Side-chain requirements of a minibinder against an Acinetobacter ArsR-type protein

The site on this target, an HTH arsR-type domain-containing protein from Acinetobacter, posed a problem of mixed chemistry. Its helices presented aromatic and aliphatic side chains among hydroxyl groups and charges, so a binder had to cover nonpolar surface without leaving polar groups stripped of water and unpaired. Both the structures and the binding outcomes were computational predictions, not experimental measurements.

The target sequence was: MDQTDFFKCLSDPTRLDILKLVMLKQNVCVCEFSSFLELSQPKISRHLALLRNLSILLDQRQGQWVYYRLNPDLPAWAKSVLNIIQQESILENQSGKSCMIPISCE

The starting design, a two-helix minibinder of 64 residues, was: NKEKKEELFIAFAAAFIRSQLILRLLEKEAKKNNDKEGQKDVKEGFKLLKKFMKGFEEFFKAMQ

A model of the two together, with the target as the first chain:
Amino acid sequence: MDQTDFFKCLSDPTRLDILKLVMLKQNVCVCEFSSFLELSQPKISRHLALLRNLSILLDQRQGQWVYYRLNPDLPAWAKSVLNIIQQESILENQSGKSCMIPISCE
Amino acid sequence: NKEKKEELFIAFAAAFIRSQLILRLLEKEAKKNNDKEGQKDVKEGFKLLKKFMKGFEEFFKAMQ
Repeated sequence: MDQTDFFKCLSDPTRLDILKLVMLKQNVCVCEFSSFLELSQPKISRHLALLRNLSILLDQRQGQWVYYRLNPDLPAWAKSVLNIIQQESILENQSGKSCMIPISCE
Repeated sequence: NKEKKEELFIAFAAAFIRSQLILRLLEKEAKKNNDKEGQKDVKEGFKLLKKFMKGFEEFFKAMQ
């Protein structure tokens, strides 16, 4: 994975918010992203496709639903950047939107 | 060398992400307080951050 492509992917605020949710909940479907981020499912799916194409997220089908989780095999430098996002998200939750775990798609 | 390039990338990426999150928090606070001067300052901050992002992308790409 090219570091420049990784950085470009993370520079988008929506994709940052997607990653924050996945790091918090660890296994998230499109409807959960759509509900928590207040964005349409087609828009969320486009961002998820970009993250999947770079192998930042992995998708897994569970019944009729597709769930996303972080790729555990990401390079150490990529994991280091994601850890920074996670730490900053904790501070944002204390000052911004409440730390809510969305209802699952079930 | 490769290790130094990775440390540099992580440092710049971290600085960008932290700055973006701080600006988002300051924007929220300025809107909550109806601070028009603060809102203007945050918008200028986002402009500068966007220029930083483009400069970093070009710089790091040239190092590869």

Each variant was made by mutating the best binder so far, termed the parent sequence, and was compared with it.

(1) Arg18 in the binder's first helix, which lay against target Ile84 and formed a salt bridge with Glu88, was mutated to Val. The change was expected to reduce affinity and was discarded. No reliable pose emerged, but a short, neutral valine could not have preserved the ion pair, a plausible cause of the loss.

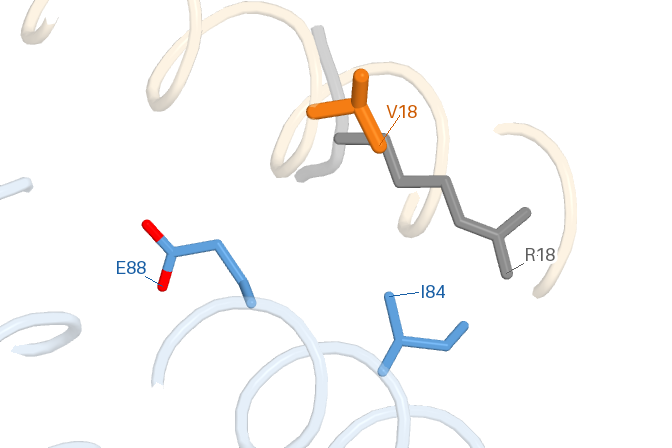
Arg18 to Val beside target Ile84 and Glu88, with the old side chain in gray, the new one in orange and target residues in blue. Here and below, any dashes link polar atoms that lie close in one sampled model; a bond that most other predictions lack is treated as absent in the text.

(2) Lys28 to Arg altered a first-helix residue that only grazed target Lys97. Predicted affinity stayed about the same, and the parent sequence was kept. The arginine could not be placed with confidence, although conserving a charge at the periphery probably changed little.

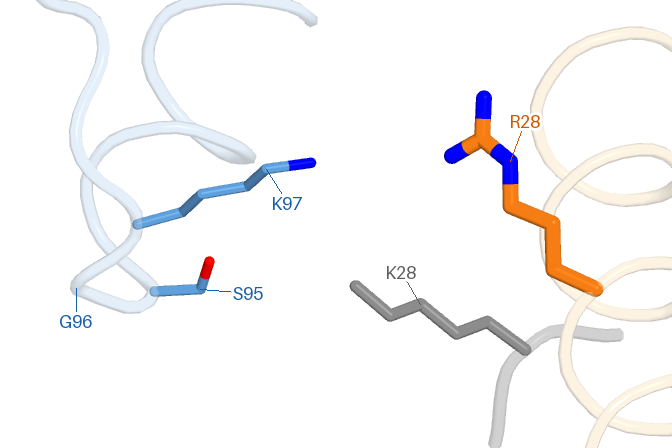
Lys28 to Arg near target Ser95, Gly96 and Lys97.

(3) Ala14 to Val enlarged a first-helix side chain resting on target Ile84. This was expected to leave affinity essentially unchanged and was not adopted. The modeled pose was too uncertain to show how the added methyl groups were accommodated.

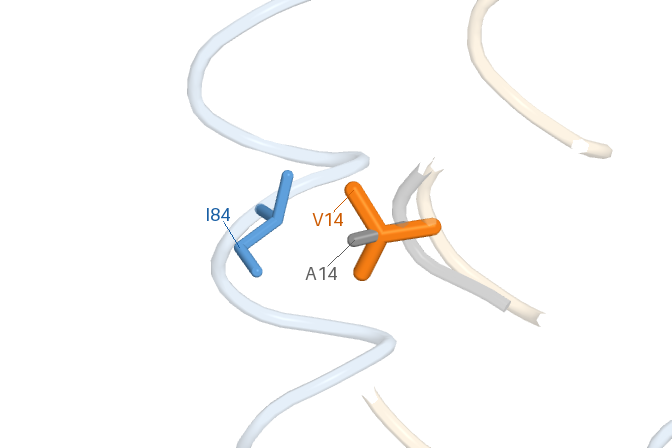
Ala14 to Val beside target Ile84.

(4) Phe9 to Pro was combined with Phe56 to Asp. Phe9, in the first helix, contacted target Gln3, Phe6, Phe7 and Trp77, while Phe56 reached Phe7 from the second. The pair was expected to reduce affinity and was dropped. No dependable structure resulted, but proline might have disrupted the helix, and aspartate would have offered a charge to an aromatic surface.

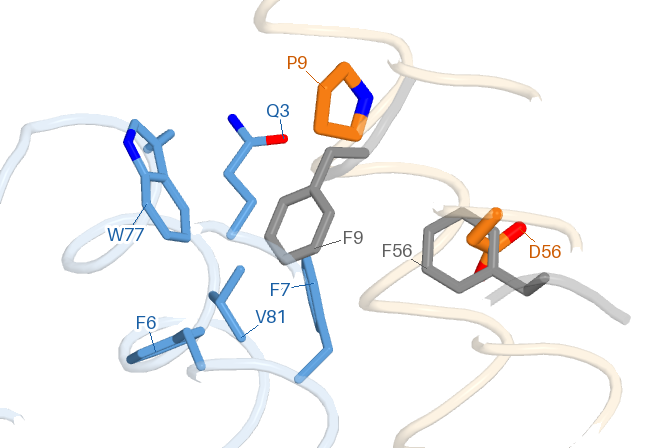
Phe9 to Pro and Phe56 to Asp with target Gln3, Phe6, Phe7, Trp77 and Val81.

(5) Glu6 to Asp was paired with Met53 to Gln. Glu6, early in the first helix, scarcely reached target Gln3 and Trp77, and Met53, in the second, lay on Phe7. Expected to enhance affinity, this variant became the parent sequence. Asp6 hydrogen-bonded to Gln3 and rested against Trp77, while Gln53 kept the Phe7 contact and hydrogen-bonded to target Ser11. Either new polar interaction might have outweighed the loss of contact between binder Ala13 and target Phe7.

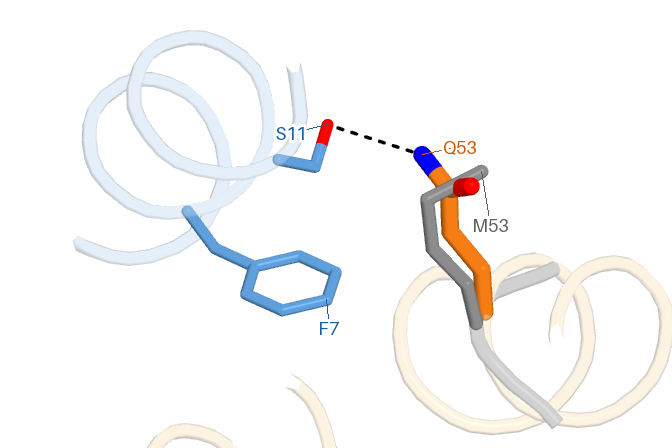
Met53 to Gln beside target Phe7 and Ser11.

(6) Phe60, near the end of the second helix and now only brushing target Gln3 and Thr4, was mutated to Leu. This single change was expected to enhance affinity greatly and was carried forward. Leu60 settled against target Thr4 and Phe7, suggesting that a smaller, branched hydrophobe fitted where the rigid ring had not.

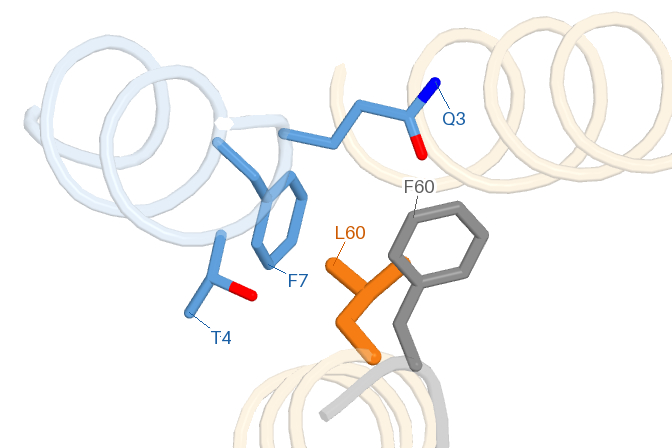
Phe60 to Leu with target Gln3, Thr4 and Phe7.

(7) Phe9 to Tyr was made together with Arg18 to His. Phe9 sat among target Gln3, Phe6, Phe7, Trp77 and Val81, and Arg18 was ion-paired with Glu88. A large reduction in affinity was predicted, so the parent sequence stood. Tyr9 kept those neighbors and hydrogen-bonded to the Gln3 backbone, His18 replaced the salt bridge with a hydrogen bond, and binder Gln20 lost touch with target Pro13. The cost may have come from burying a hydroxyl, losing the charge, or both.

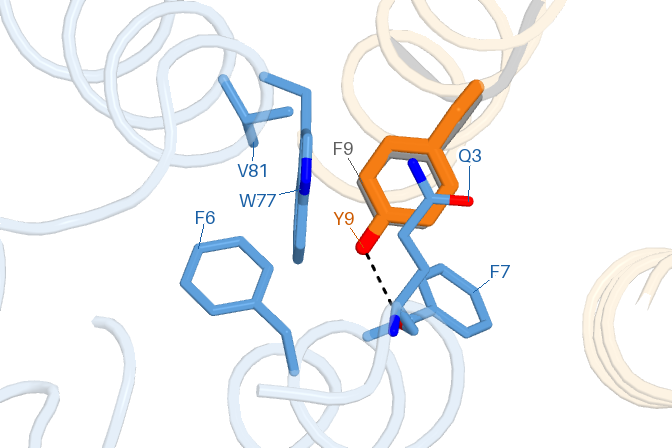
Phe9 to Tyr among target Gln3, Phe6, Phe7, Trp77 and Val81.

(8) Arg24 to Gln and Glu57 to Ile changed one residue in each helix. Arg24 touched target Pro13 and formed a salt bridge with Asp17, but lay near the like charge of Lys20; Glu57 rested on target Phe7 and Lys8. The combination was expected to enhance affinity, and both mutations were retained. Gln24 still touched Pro13 and hydrogen-bonded to Asp17, while Ile57 covered Phe7 and Lys8. Relief of repulsion and a more hydrophobic partner for Phe7 were plausible contributors, although contacts made by binder Arg18, Gln20 and Leu21 also shifted.

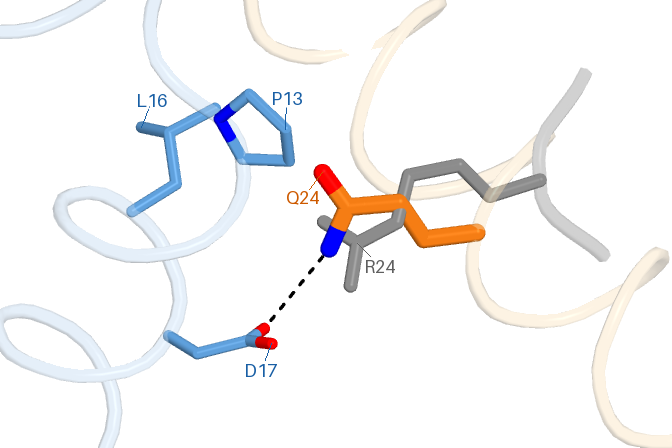
Arg24 to Gln near target Pro13, Leu16 and Asp17.

(9) Phe16 to Asn and Gln20 to Ile reversed the polarity of neighboring turns in the first helix. Phe16 had contacted target Phe7 and Ser11, and Gln20 target Leu16. Predicted affinity rose, making this the new parent sequence. Asn16 stayed against Phe7 and hydrogen-bonded to Ser11, while Ile20 spread across Ser11, Pro13 and Leu16. Despite some lost contacts elsewhere, the exchange appeared to suit the surface, giving the hydroxyl an amide partner and the adjacent nonpolar patch an aliphatic one.

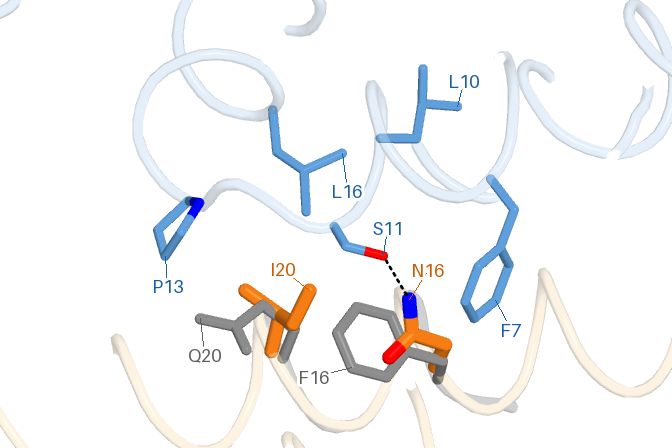
Gln20 to Ile and Phe16 to Asn with target Phe7, Leu10, Ser11, Pro13 and Leu16.

(10) Asn16 to Gln lengthened the partner of target Phe7 and Ser11, while Leu25 to Met changed a first-helix residue without persistent target contacts. The variant was expected to reduce affinity sharply and was rejected. Gln16 touched Phe7 but no longer bonded to Ser11, and Met25 remained unengaged. Binder Gln64 also lost its hydrogen bond to target Asp2, though new packing appeared elsewhere. The extra methylene probably displaced the amide, but its effect was not isolated.

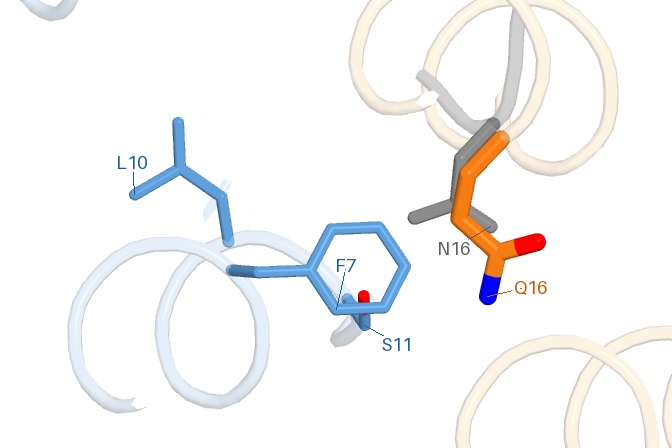
Asn16 to Gln beside target Phe7, Leu10 and Ser11.

(11) Ile10 to Leu accompanied Phe56 to Leu. Ile10, in the first helix, lay across target Trp77, Ser80 and Val81, and Phe56 against Phe7. Affinity was predicted to fall steeply, and neither mutation was kept. Binder Leu10 lost Trp77, and Leu56 still reached Phe7, while binder Phe9, Arg18 and Gln53 each lost some packing. Side-chain shape, beyond hydrophobicity alone, seemed to matter at one or both positions.

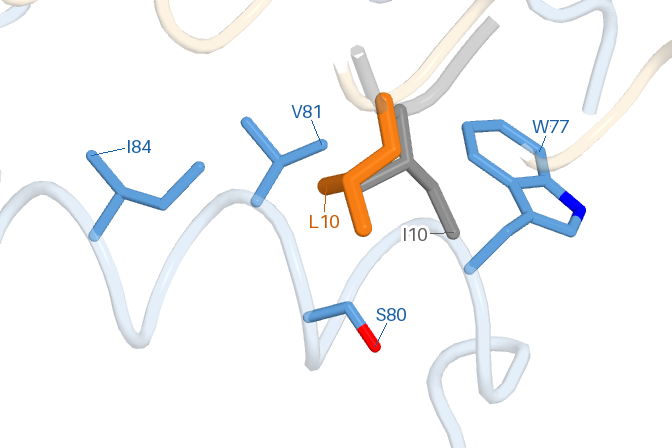
Ile10 to Leu with target Trp77, Ser80, Val81 and Ile84.

(12) Ile20 to Glu and Leu60 to Asn replaced two aliphatic residues, the first covering target Ser11, Pro13 and Leu16, the second now touching only Thr4. Together they were expected to reduce affinity greatly, leaving the parent sequence in place. Glu20 remained on Pro13 and Leu16 but lost Ser11, and Asn60 hydrogen-bonded to Thr4. That bond probably could not repay the cost of desolvating a carboxylate and surrendering nonpolar contact.

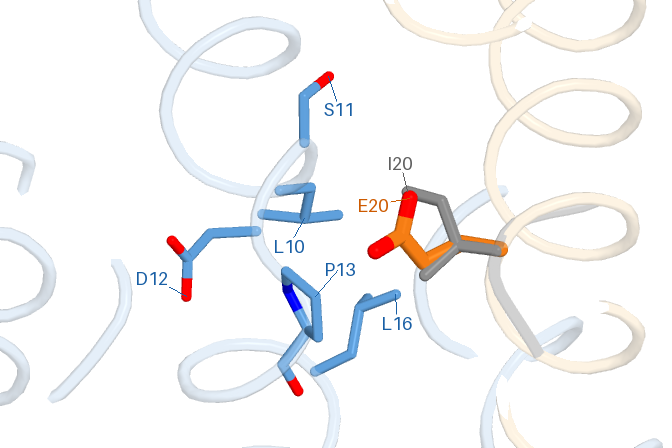
Ile20 to Glu near target Leu10, Ser11, Asp12, Pro13 and Leu16.

(13) Asn16 to Leu was joined by Arg18 to Lys. Asn16 touched target Phe7 and bonded to Ser11, while Arg18 lay on Ile84 and paired with Glu88. A large expected reduction in affinity ruled the variant out. Binder Leu16 kept only Phe7, and Lys18 touched Ile84 and Glu88 without a salt bridge. Binder Phe9, Ile10 and Ala13 also withdrew from target Val81. Either missing polar interaction, or the looser packing, could have been responsible.

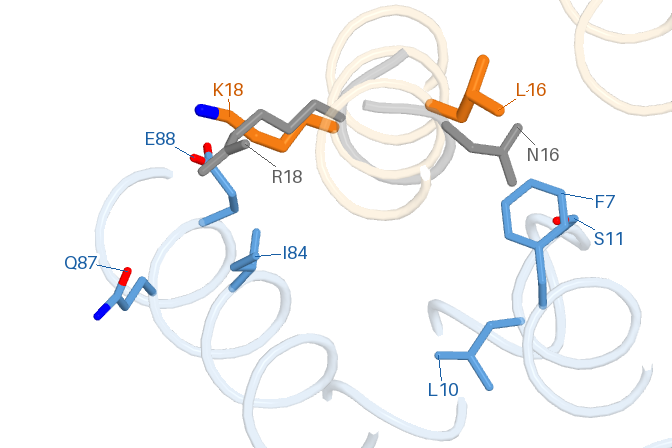
Arg18 to Lys and Asn16 to Leu with target Phe7, Ser11, Ile84 and Glu88.

(14) Lys61 to Thr altered a second-helix residue that rested on target Thr4, close to the positive charge of Lys8. No appreciable change in affinity was expected, and lysine was retained. Thr61 only skimmed Thr4, so any relief of repulsion may have been offset by lost contact.

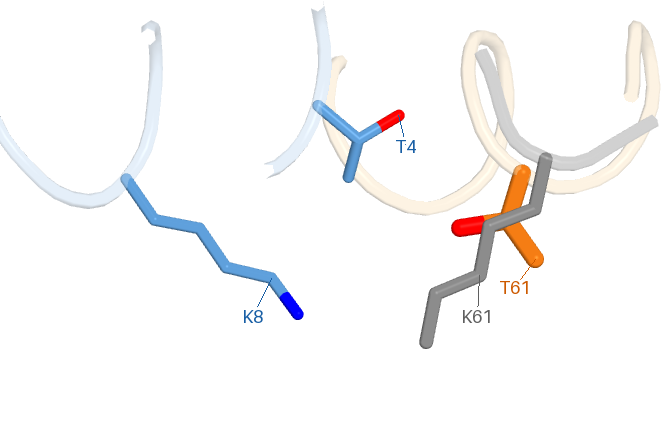
Lys61 to Thr beside target Thr4 and Lys8.

(15) Asn1 to Ser changed the binder's amino terminus, which had no lasting contact with the target. The mutation was predicted to be neutral for affinity and was not taken up. Ser1 was likewise unengaged, consistent with a position outside the interface.

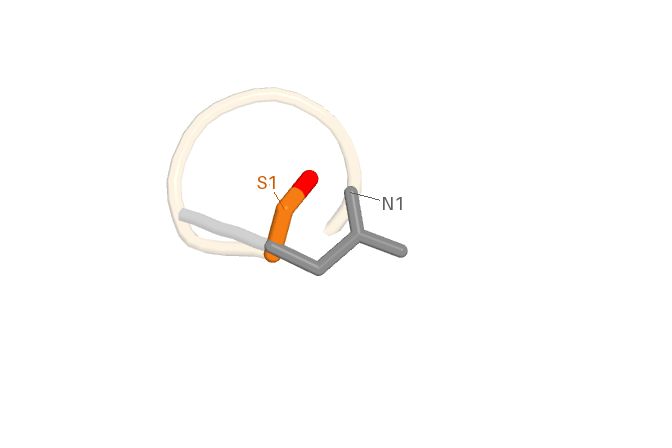
Asn1 to Ser, with no target residue near enough to be drawn.

(16) Ile17 to Phe was combined with Lys61 to Met. Ile17, in the first helix, contacted target Leu16 and Ile85, and Lys61 lay on Thr4 near Lys8. Expected affinity remained about level, and the parent sequence was kept. Phe17 additionally reached target Phe6, Phe7, Leu10, Ser11 and Val81, whereas Met61 hardly met Thr4. The contacts did not explain why so broad a footprint brought no net gain.

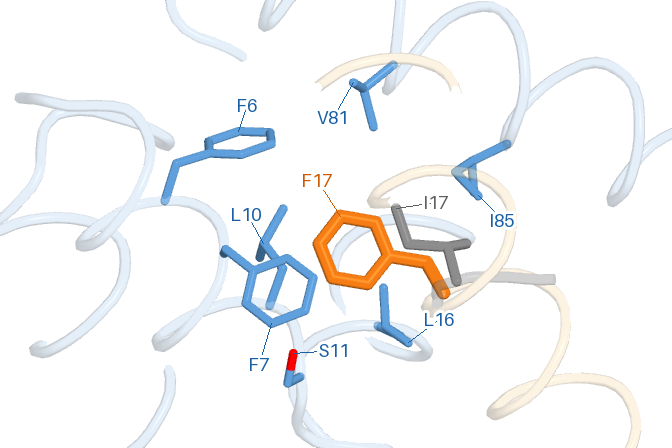
Ile17 to Phe among target Phe6, Phe7, Leu10, Ser11, Leu16, Val81 and Ile85.

The best design was variant 9, which carried Glu6 to Asp, Phe16 to Asn, Gln20 to Ile, Arg24 to Gln, Met53 to Gln, Glu57 to Ile and Phe60 to Leu. Its interface was modeled with confidence, and its predicted affinity far exceeded that of the starting design.

Its sequence was: NKEKKDELFIAFAAANIRSILILQLLEKEAKKNNDKEGQKDVKEGFKLLKKFQKGFIEFLKAMQ

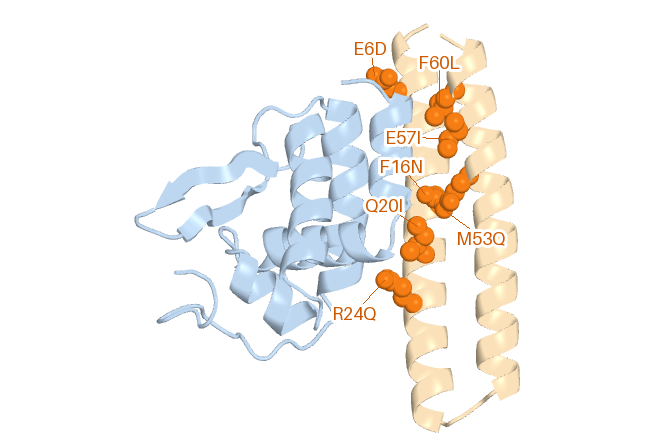
The final complex, with the target in pale blue, the binder in pale orange and side chains that differ from the start as orange spheres.

Overall, the predictions favored closely fitted nonpolar side chains over the target's hydrophobic surface. Binder Phe9 and Ile10 covered the region around target Trp77 and Val81, Phe56 and Ile57 flanked target Phe7, Ile20 lay on target Pro13 and Leu16, and Leu60 met target Thr4. Among the retained mutations, only the benefit of Leu60 was established separately. The favored polar residues had specific partners on the target: Asp6 with Gln3, Asn16 with Ser11, a neutral Gln24 with Asp17, and Arg18 in a salt bridge with Glu88. Binder positions 1, 14, 17, 28 and 61 tolerated the changes tried.

The predictions disfavored every variant that replaced Arg18, Phe9 or Phe56, or Asn16 once it was installed, as well as those carrying leucine at position 10 or glutamate at 20 with asparagine at 60. Most of these mutations came in pairs, so individual blame remained uncertain. Collectively, they argued against placing charges on this target's nonpolar patches, and against assuming that a chemically similar side chain would preserve the shape or reach of the original.